Design review of a nanobody against a Streptomyces barstar family protein

The target is a barstar family protein from Streptomyces: MTFVGEEEIARLLTDAPLEKLFLLRLRTKGSGDREAIFEAFRRDLPMDPPVQTAHSWEALSDSLFGGLLSLASTRVVILWEDAAQHESLRAGATGEALSILTEVAELLSSPQVTGGNSKLVAVLIPVGVEH

The starting nanobody, numbered sequentially along its chain, is: QVQLVESGGGLVRPGGSLRLSCAASGSSFIFEVMGWYRQAPGKQRELVARITSKGSTKYADSVKGRFTISRDNAKNAVYLQMNSLKPEDTAVYYCNAVLWNNTVENYWGQGTQVTVSS

Structure prediction before any mutation:
Amino acid sequence: MTFVGEEEIARLLTDAPLEKLFLLRLRTKGSGDREAIFEAFRRDLPMDPPVQTAHSWEALSDSLFGGLLSLASTRVVILWEDAAQHESLRAGATGEALSILTEVAELLSSPQVTGGNSKLVAVLIPVGVEH
Amino acid sequence: QVQLVESGGGLVRPGGSLRLSCAASGSSFIFEVMGWYRQAPGKQRELVARITSKGSTKYADSVKGRFTISRDNAKNAVYLQMNSLKPEDTAVYYCNAVLWNNTVENYWGQGTQVTVSS
Repeated sequence: MTFVGEEEIARLLTDAPLEKLFLLRLRTKGSGDREAIFEAFRRDLPMDPPVQTAHSWEALSDSLFGGLLSLASTRVVILWEDAAQHESLRAGATGEALSILTEVAELLSSPQVTGGNSKLVAVLIPVGVEH
Repeated sequence: QVQLVESGGGLVRPGGSLRLSCAASGSSFIFEVMGWYRQAPGKQRELVARITSKGSTKYADSVKGRFTISRDNAKNAVYLQMNSLKPEDTAVYYCNAVLWNNTVENYWGQGTQVTVSS
């Protein structure tokens, strides 16, 4: 994952069509709560198969992989707008979510795993203000 | 649908000023980014200035200190105040607006001519 400033986000938004980027906006609204993060993933990220009631990180991860793989674009950006509002990105449900995002992105980059249909998936976290 | 209409272009002498305006119609959404690009004959379109919904700005080096971008979210409008104009500023100026919900939608105006000549 990569920390980015507001101007870099603005550049990505303006240049996305020219760079053939598919941008996804993940909004946890500053919550580190497990249920809120599950709901944000189900709401904001592609899930295949759909995950309506599953509460396992493994099921969420598998569905995210399938959902991202099914996208037509080979270049995907996931912007996690409000992740930086949480004090610890490495702990609790926030840490699990970040681990899933980075691990799924790594798997999708492998031609072996994807059968030659690899994707570049970037996870971006805005930084605006120190805590 | 969303349409961007530029105004305020024209002919001005070196050292003069112009104010460009761009109004968006067909949308009640606040655009994530609005901006101005320009294209001179035989050149590629280049960024002049952009402004985010939170007010953060970026300027091309060639216009810093002379141009000021601003926006009015209530009117869905963006403005470019151009002072100390030079012949090198002669170009067609295009309004740009970016909407981001689930996908990114980029909108462009038809352009307004700015000519700086004695």

Every structure and binding outcome here comes from computational prediction, and none is measured.

Step 1 makes the swap V98Q in the starting design, which serves as the first template, and it is predicted to be harmful. In the binder's CDR3, V98 rests against L13 and T14 on a target helix. With glutamine there, the model finds no reliable placement for the binder, perhaps because a longer, polar side chain suits this partly hydrophobic spot poorly.

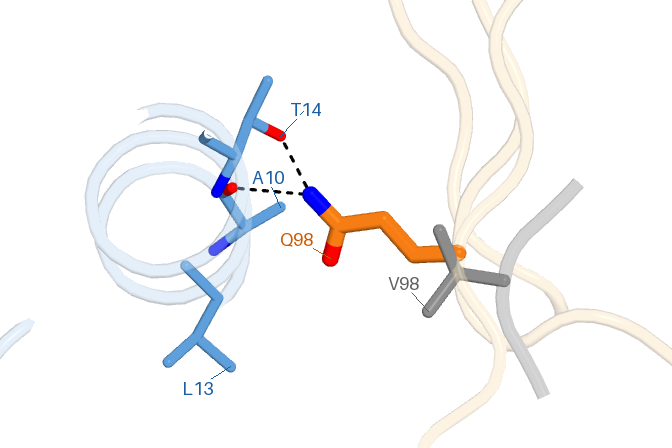
V98Q is shown with the old side chain in gray, the new one in orange, and target A10, L13 and T14 in blue. Each close-up shows one of several predicted models, with close polar atoms joined by dashes; some don't hold up in repeat predictions, and the text doesn't count them.

Step 2, R50M+N102V+N106Y, is less likely to bind, by the model. In the template, CDR2's R50 forms a salt bridge with target E7, while CDR3's N106 hydrogen bonds to the backbone of target L13. Binder N102 only grazes the target. Methionine cannot keep the salt bridge, but the variant's pose is uncertain and no single swap can be blamed.

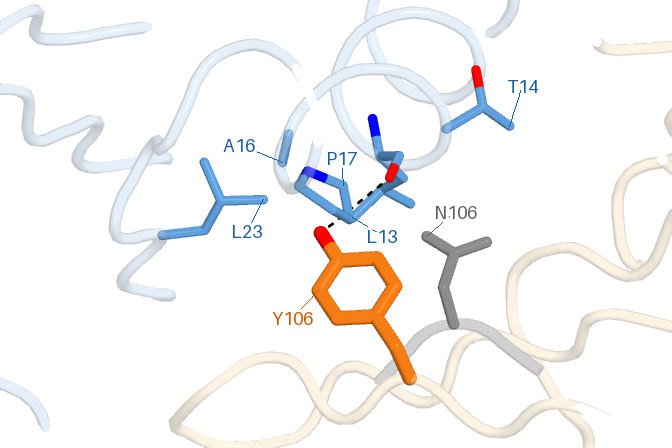
N106Y is shown beside target L13, T14, A16, P17 and L23.

Step 3 tries E32D+R50Q+V104E, which is predicted to be harmful. It shortens the CDR1 acid that pairs with target R25, removes the charge of binder R50, and puts a carboxylate where binder V104 meets target L13 and L23. Placing a charge against leucines is plausibly costly, though there is no dependable pose to confirm it.

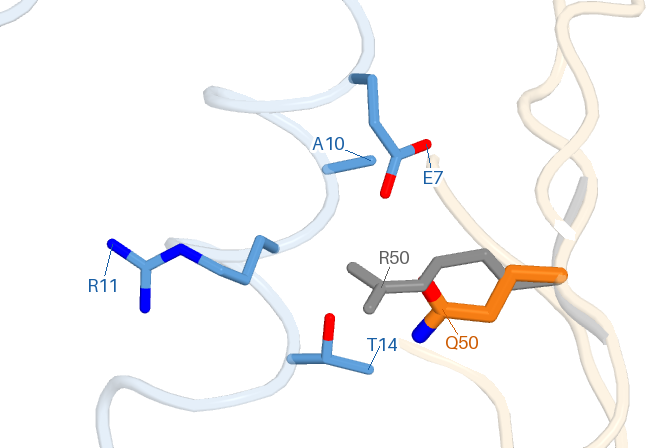
R50Q, with the variant laid onto the template's pose, is shown near target E7, A10, R11 and T14.

In step 4, E32D+K58V+N101D leaves the nanobody less likely to bind, by the model. In the template, E32 touches target L13 and pairs with R25, K58 in CDR2 lies against target E7, and N101 in CDR3 skims target R25. Losing a lysine near an acid may matter, but the new contacts are too uncertain to say.

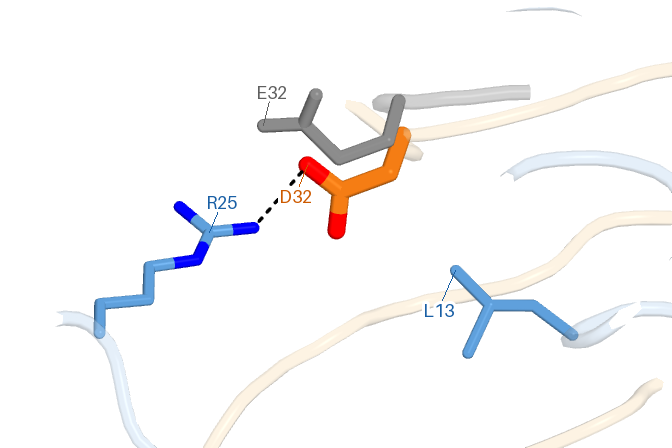
E32D is shown with target L13 and R25.

Step 5, T57K, is predicted to be harmless but brings no gain, so the template stays. Binder T57, in CDR2, hardly reaches target E7, and the lysine makes no lasting contact, which suggests a position peripheral to the interface.

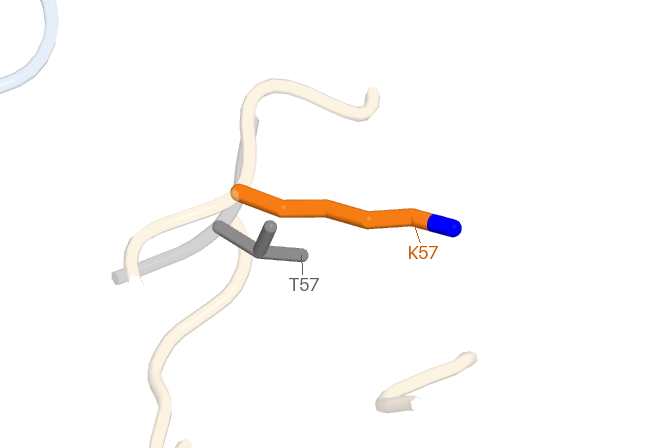
T57K is shown with no target residue close enough to draw.

Step 6 combines R50L+K54R, and the pair is predicted to be harmful. In the template, R50 lies along target A10 and R11 while pairing with E7, and K54 touches target E6. The variant has no trustworthy pose. Position 54 keeps its charge, so the lost arginine at 50 is the likelier cause, although it is not tested alone.

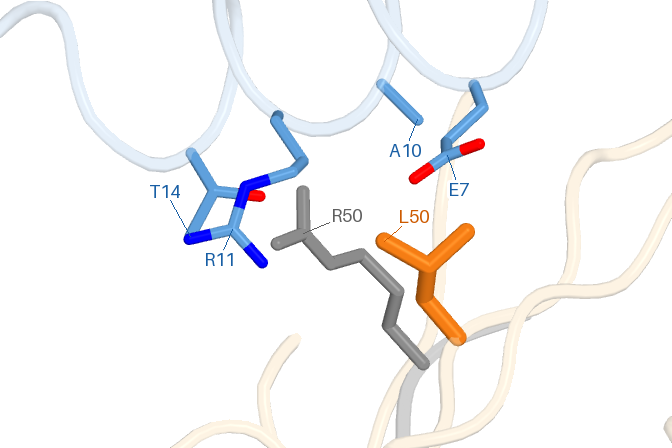
R50L is shown near target E7, A10, R11 and T14.

With E32K+R50A+K58L, step 7 is less likely to bind, by the model. A positive charge replaces the acid facing target R25, and both basic side chains beside target E7 disappear. The binder cannot be placed with confidence, so charge mismatch is only an inference.

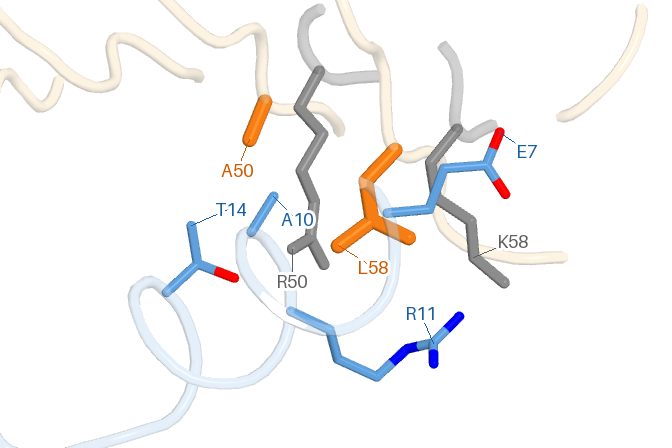
R50A and K58L are shown with target E7, A10, R11 and T14.

Step 8 makes the single swap N106Q, which is predicted to be helpful and becomes the template. The asparagine bonds to the backbone of target L13 and touches P17, whereas the glutamine bonds to the backbone of target T14. Its extra methylene may let the amide reach the end of the helix with better geometry.

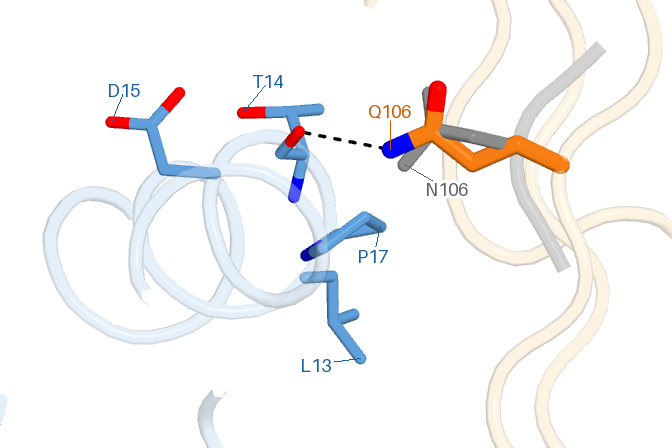
N106Q is shown beside target L13, T14, D15 and P17.

Step 9, V98L+Q106W, is far less likely to bind, by the model. It enlarges the valine that touches target L13 and replaces the amide bonded to target T14 with a bulky ring. Crowding against the helix is a reasonable guess, but no reliable pose emerges.

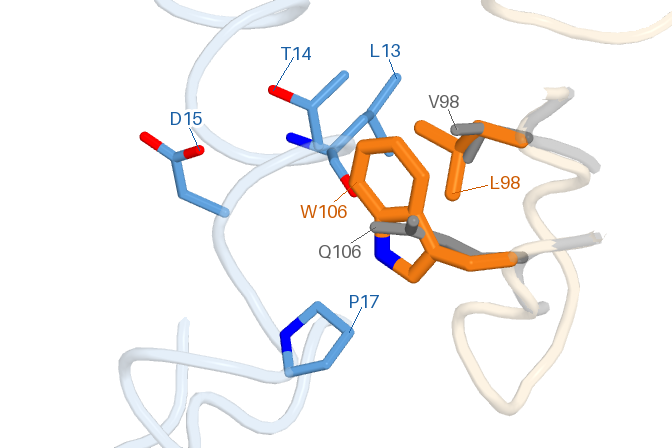
V98L and Q106W, with the variant laid onto the template's pose, are shown near target L13, T14, D15 and P17.

Step 10 introduces N101D+Q106R, which is predicted to be helpful, and both swaps enter the template. Where the glutamine bonds only to target T14, the arginine hydrogen bonds to the backbone of target L12, L13, T14 and A16 and lies against T14, D15 and L18. Carbonyls exposed at the C-terminal end of a helix are natural partners for a guanidinium group, which may explain the gain. Target D15 also acquires a hydrogen bond from binder Y37 and a salt bridge from binder R50. The new D101 only brushes target R25 and R27, and its share cannot be separated.

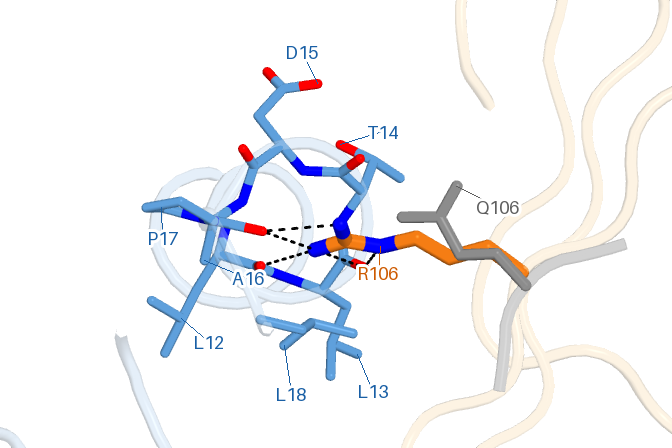
Q106R is shown with the target stretch from L12 to L18.

In step 11, E32W+R106Y is predicted to be very harmful. Tryptophan cannot form the salt bridge to target R25, and a tyrosine hydroxyl is unlikely to reproduce the arginine's network of backbone bonds. Either loss could explain why the model no longer settles on a pose.

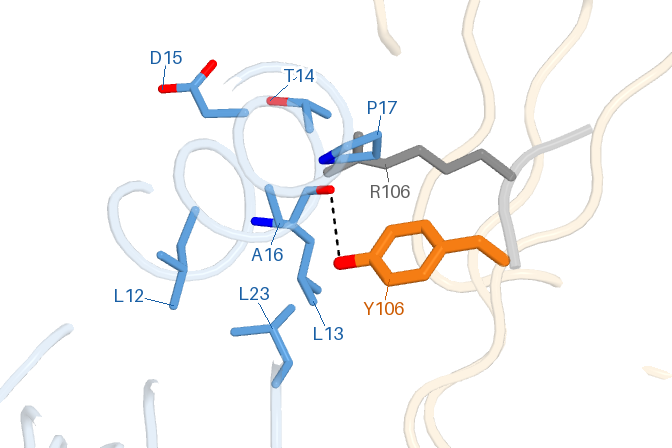
R106Y is shown beside target L12 through P17 and L23.

Step 12, S56T+D101P+R106N, is much less likely to bind, by the model. Binder T56 gains a hydrogen bond to target E6, but P101 has no steady contact and N106 scarcely reaches the helix end. Target D15 also loses its links to binder Y37 and R50. These losses appear to outweigh the new bond in CDR2.

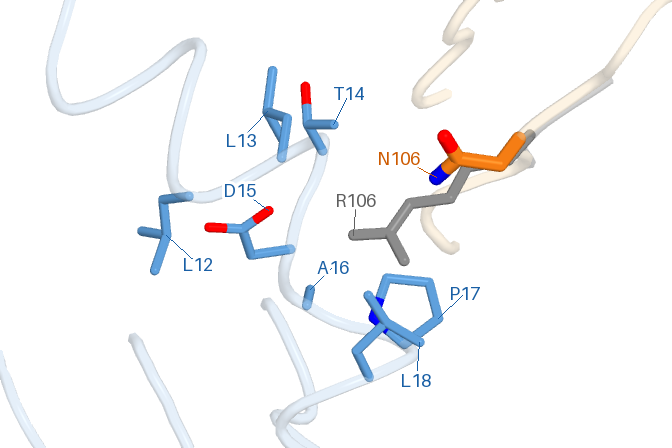
R106N is shown with target L12 through L18.

Step 13 tests K58S, which is predicted to be harmless, with no advantage, and is not kept. Serine still touches target E7, although binder R50 loses its salt bridge to that residue and binder K54 loses contact with target E6. In this template, those interactions seem dispensable.

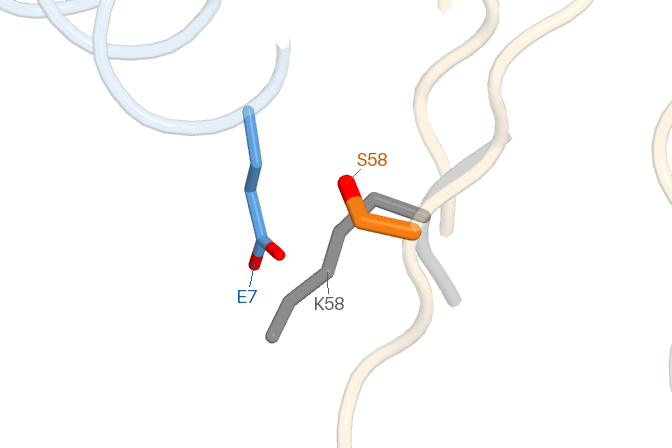
K58S is shown next to target E7.

Step 14 brings F31P+E32D+K58E, which is more likely to bind, by the model, and becomes the template. Binder position 58 trades contact with target E7 for a salt bridge with target R11, and binder R50 gives up its pairing with E7. Binder D32 keeps the bridge to target R25 but leaves L13, while position 31 has no steady contact before or after. The new charge pair is an appealing explanation, but proline could also shape CDR1, and none of the swaps is isolated. E32D also appears in the losing steps 3 and 4, so either its companions or its context probably account for those results.

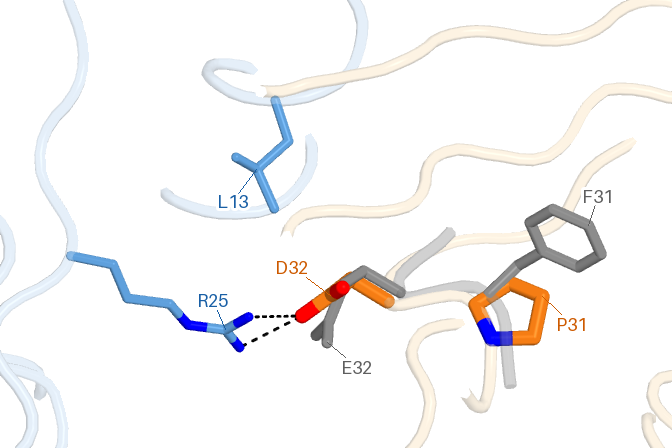
E32D and F31P are shown with target L13 and R25.

Step 15, D32P+G55I+D101Y, is predicted to be harmful. In the current template, D32 pairs with target R25 and D101 with target R27, and both salt bridges go. Binder Y101 makes a backbone hydrogen bond to target R25 and binder W100 gains a bond to target E81, but P32 and I55 hold no steady contact. The result suggests that acids suit this basic patch.

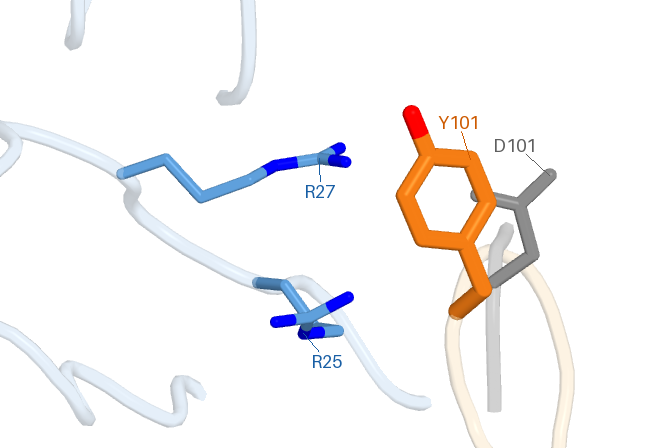
D101Y is shown near target R25 and R27.

Step 16 makes R106N alone, and the nanobody is far less likely to bind, by the model. The bonds to the backbone of target L13, T14 and A16 give way to a faint touch on L13, and binder R50 ends up near the like charge of target R11. This single swap is the clearest evidence that the template depends on arginine at 106.

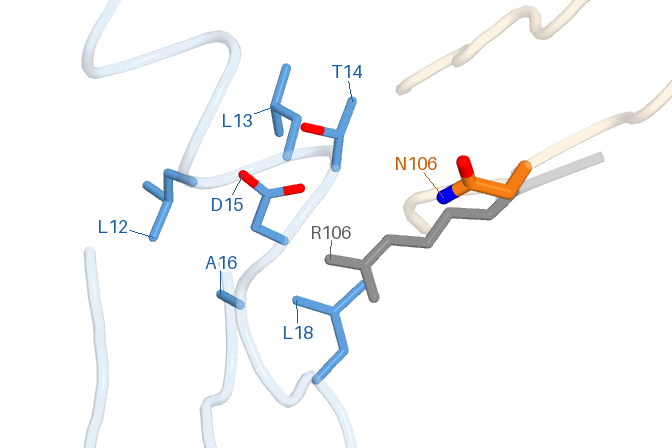
R106N is shown beside target L12 through A16 and L18.

The best design is the template from step 14, which carries F31P+E32D+K58E+N101D+N106R relative to the start. By the model it is far more likely to bind than the starting nanobody, though confidence in its interface is only moderate.

Its sequence is: QVQLVESGGGLVRPGGSLRLSCAASGSSFIPDVMGWYRQAPGKQRELVARITSKGSTEYADSVKGRFTISRDNAKNAVYLQMNSLKPEDTAVYYCNAVLWDNTVERYWGQGTQVTVSS

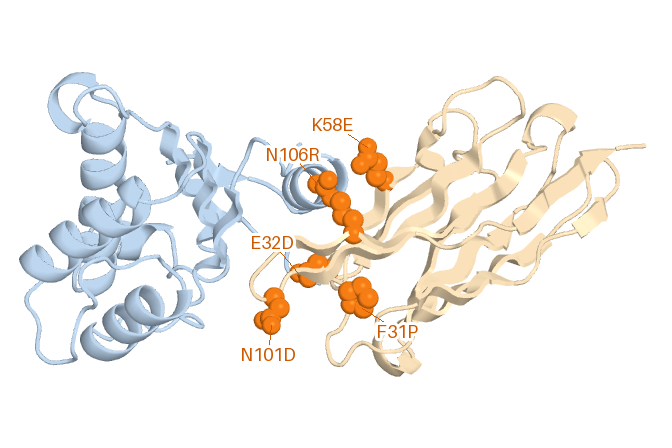
The whole final complex is shown with the target in pale blue, the binder in pale orange, and side chains that differ from the start as orange spheres.

Against this target, the predictions most clearly favor arginine at binder position 106, long enough to donate hydrogen bonds to the target backbone at L13, T14 and A16. They also favor matched charges, with binder R50 facing target D15 and binder acids at 32, 58 and 101 facing target R25, R11 and R27, respectively, although that support comes from combined swaps. The hydrophobic contact comes from binder V33 and V98 on the target helix around L13, binder V104 on target L18 and L23, and binder W100 across target L13, L23 to R25 and L79. Of these, V33 and W100 are never varied. Binder position 57 appears tolerant. The predictions disfavor a return to asparagine at 106 and glutamine at 98, along with combinations that put an aromatic ring at 106, remove the arginine at 50 or take the acid away from 32.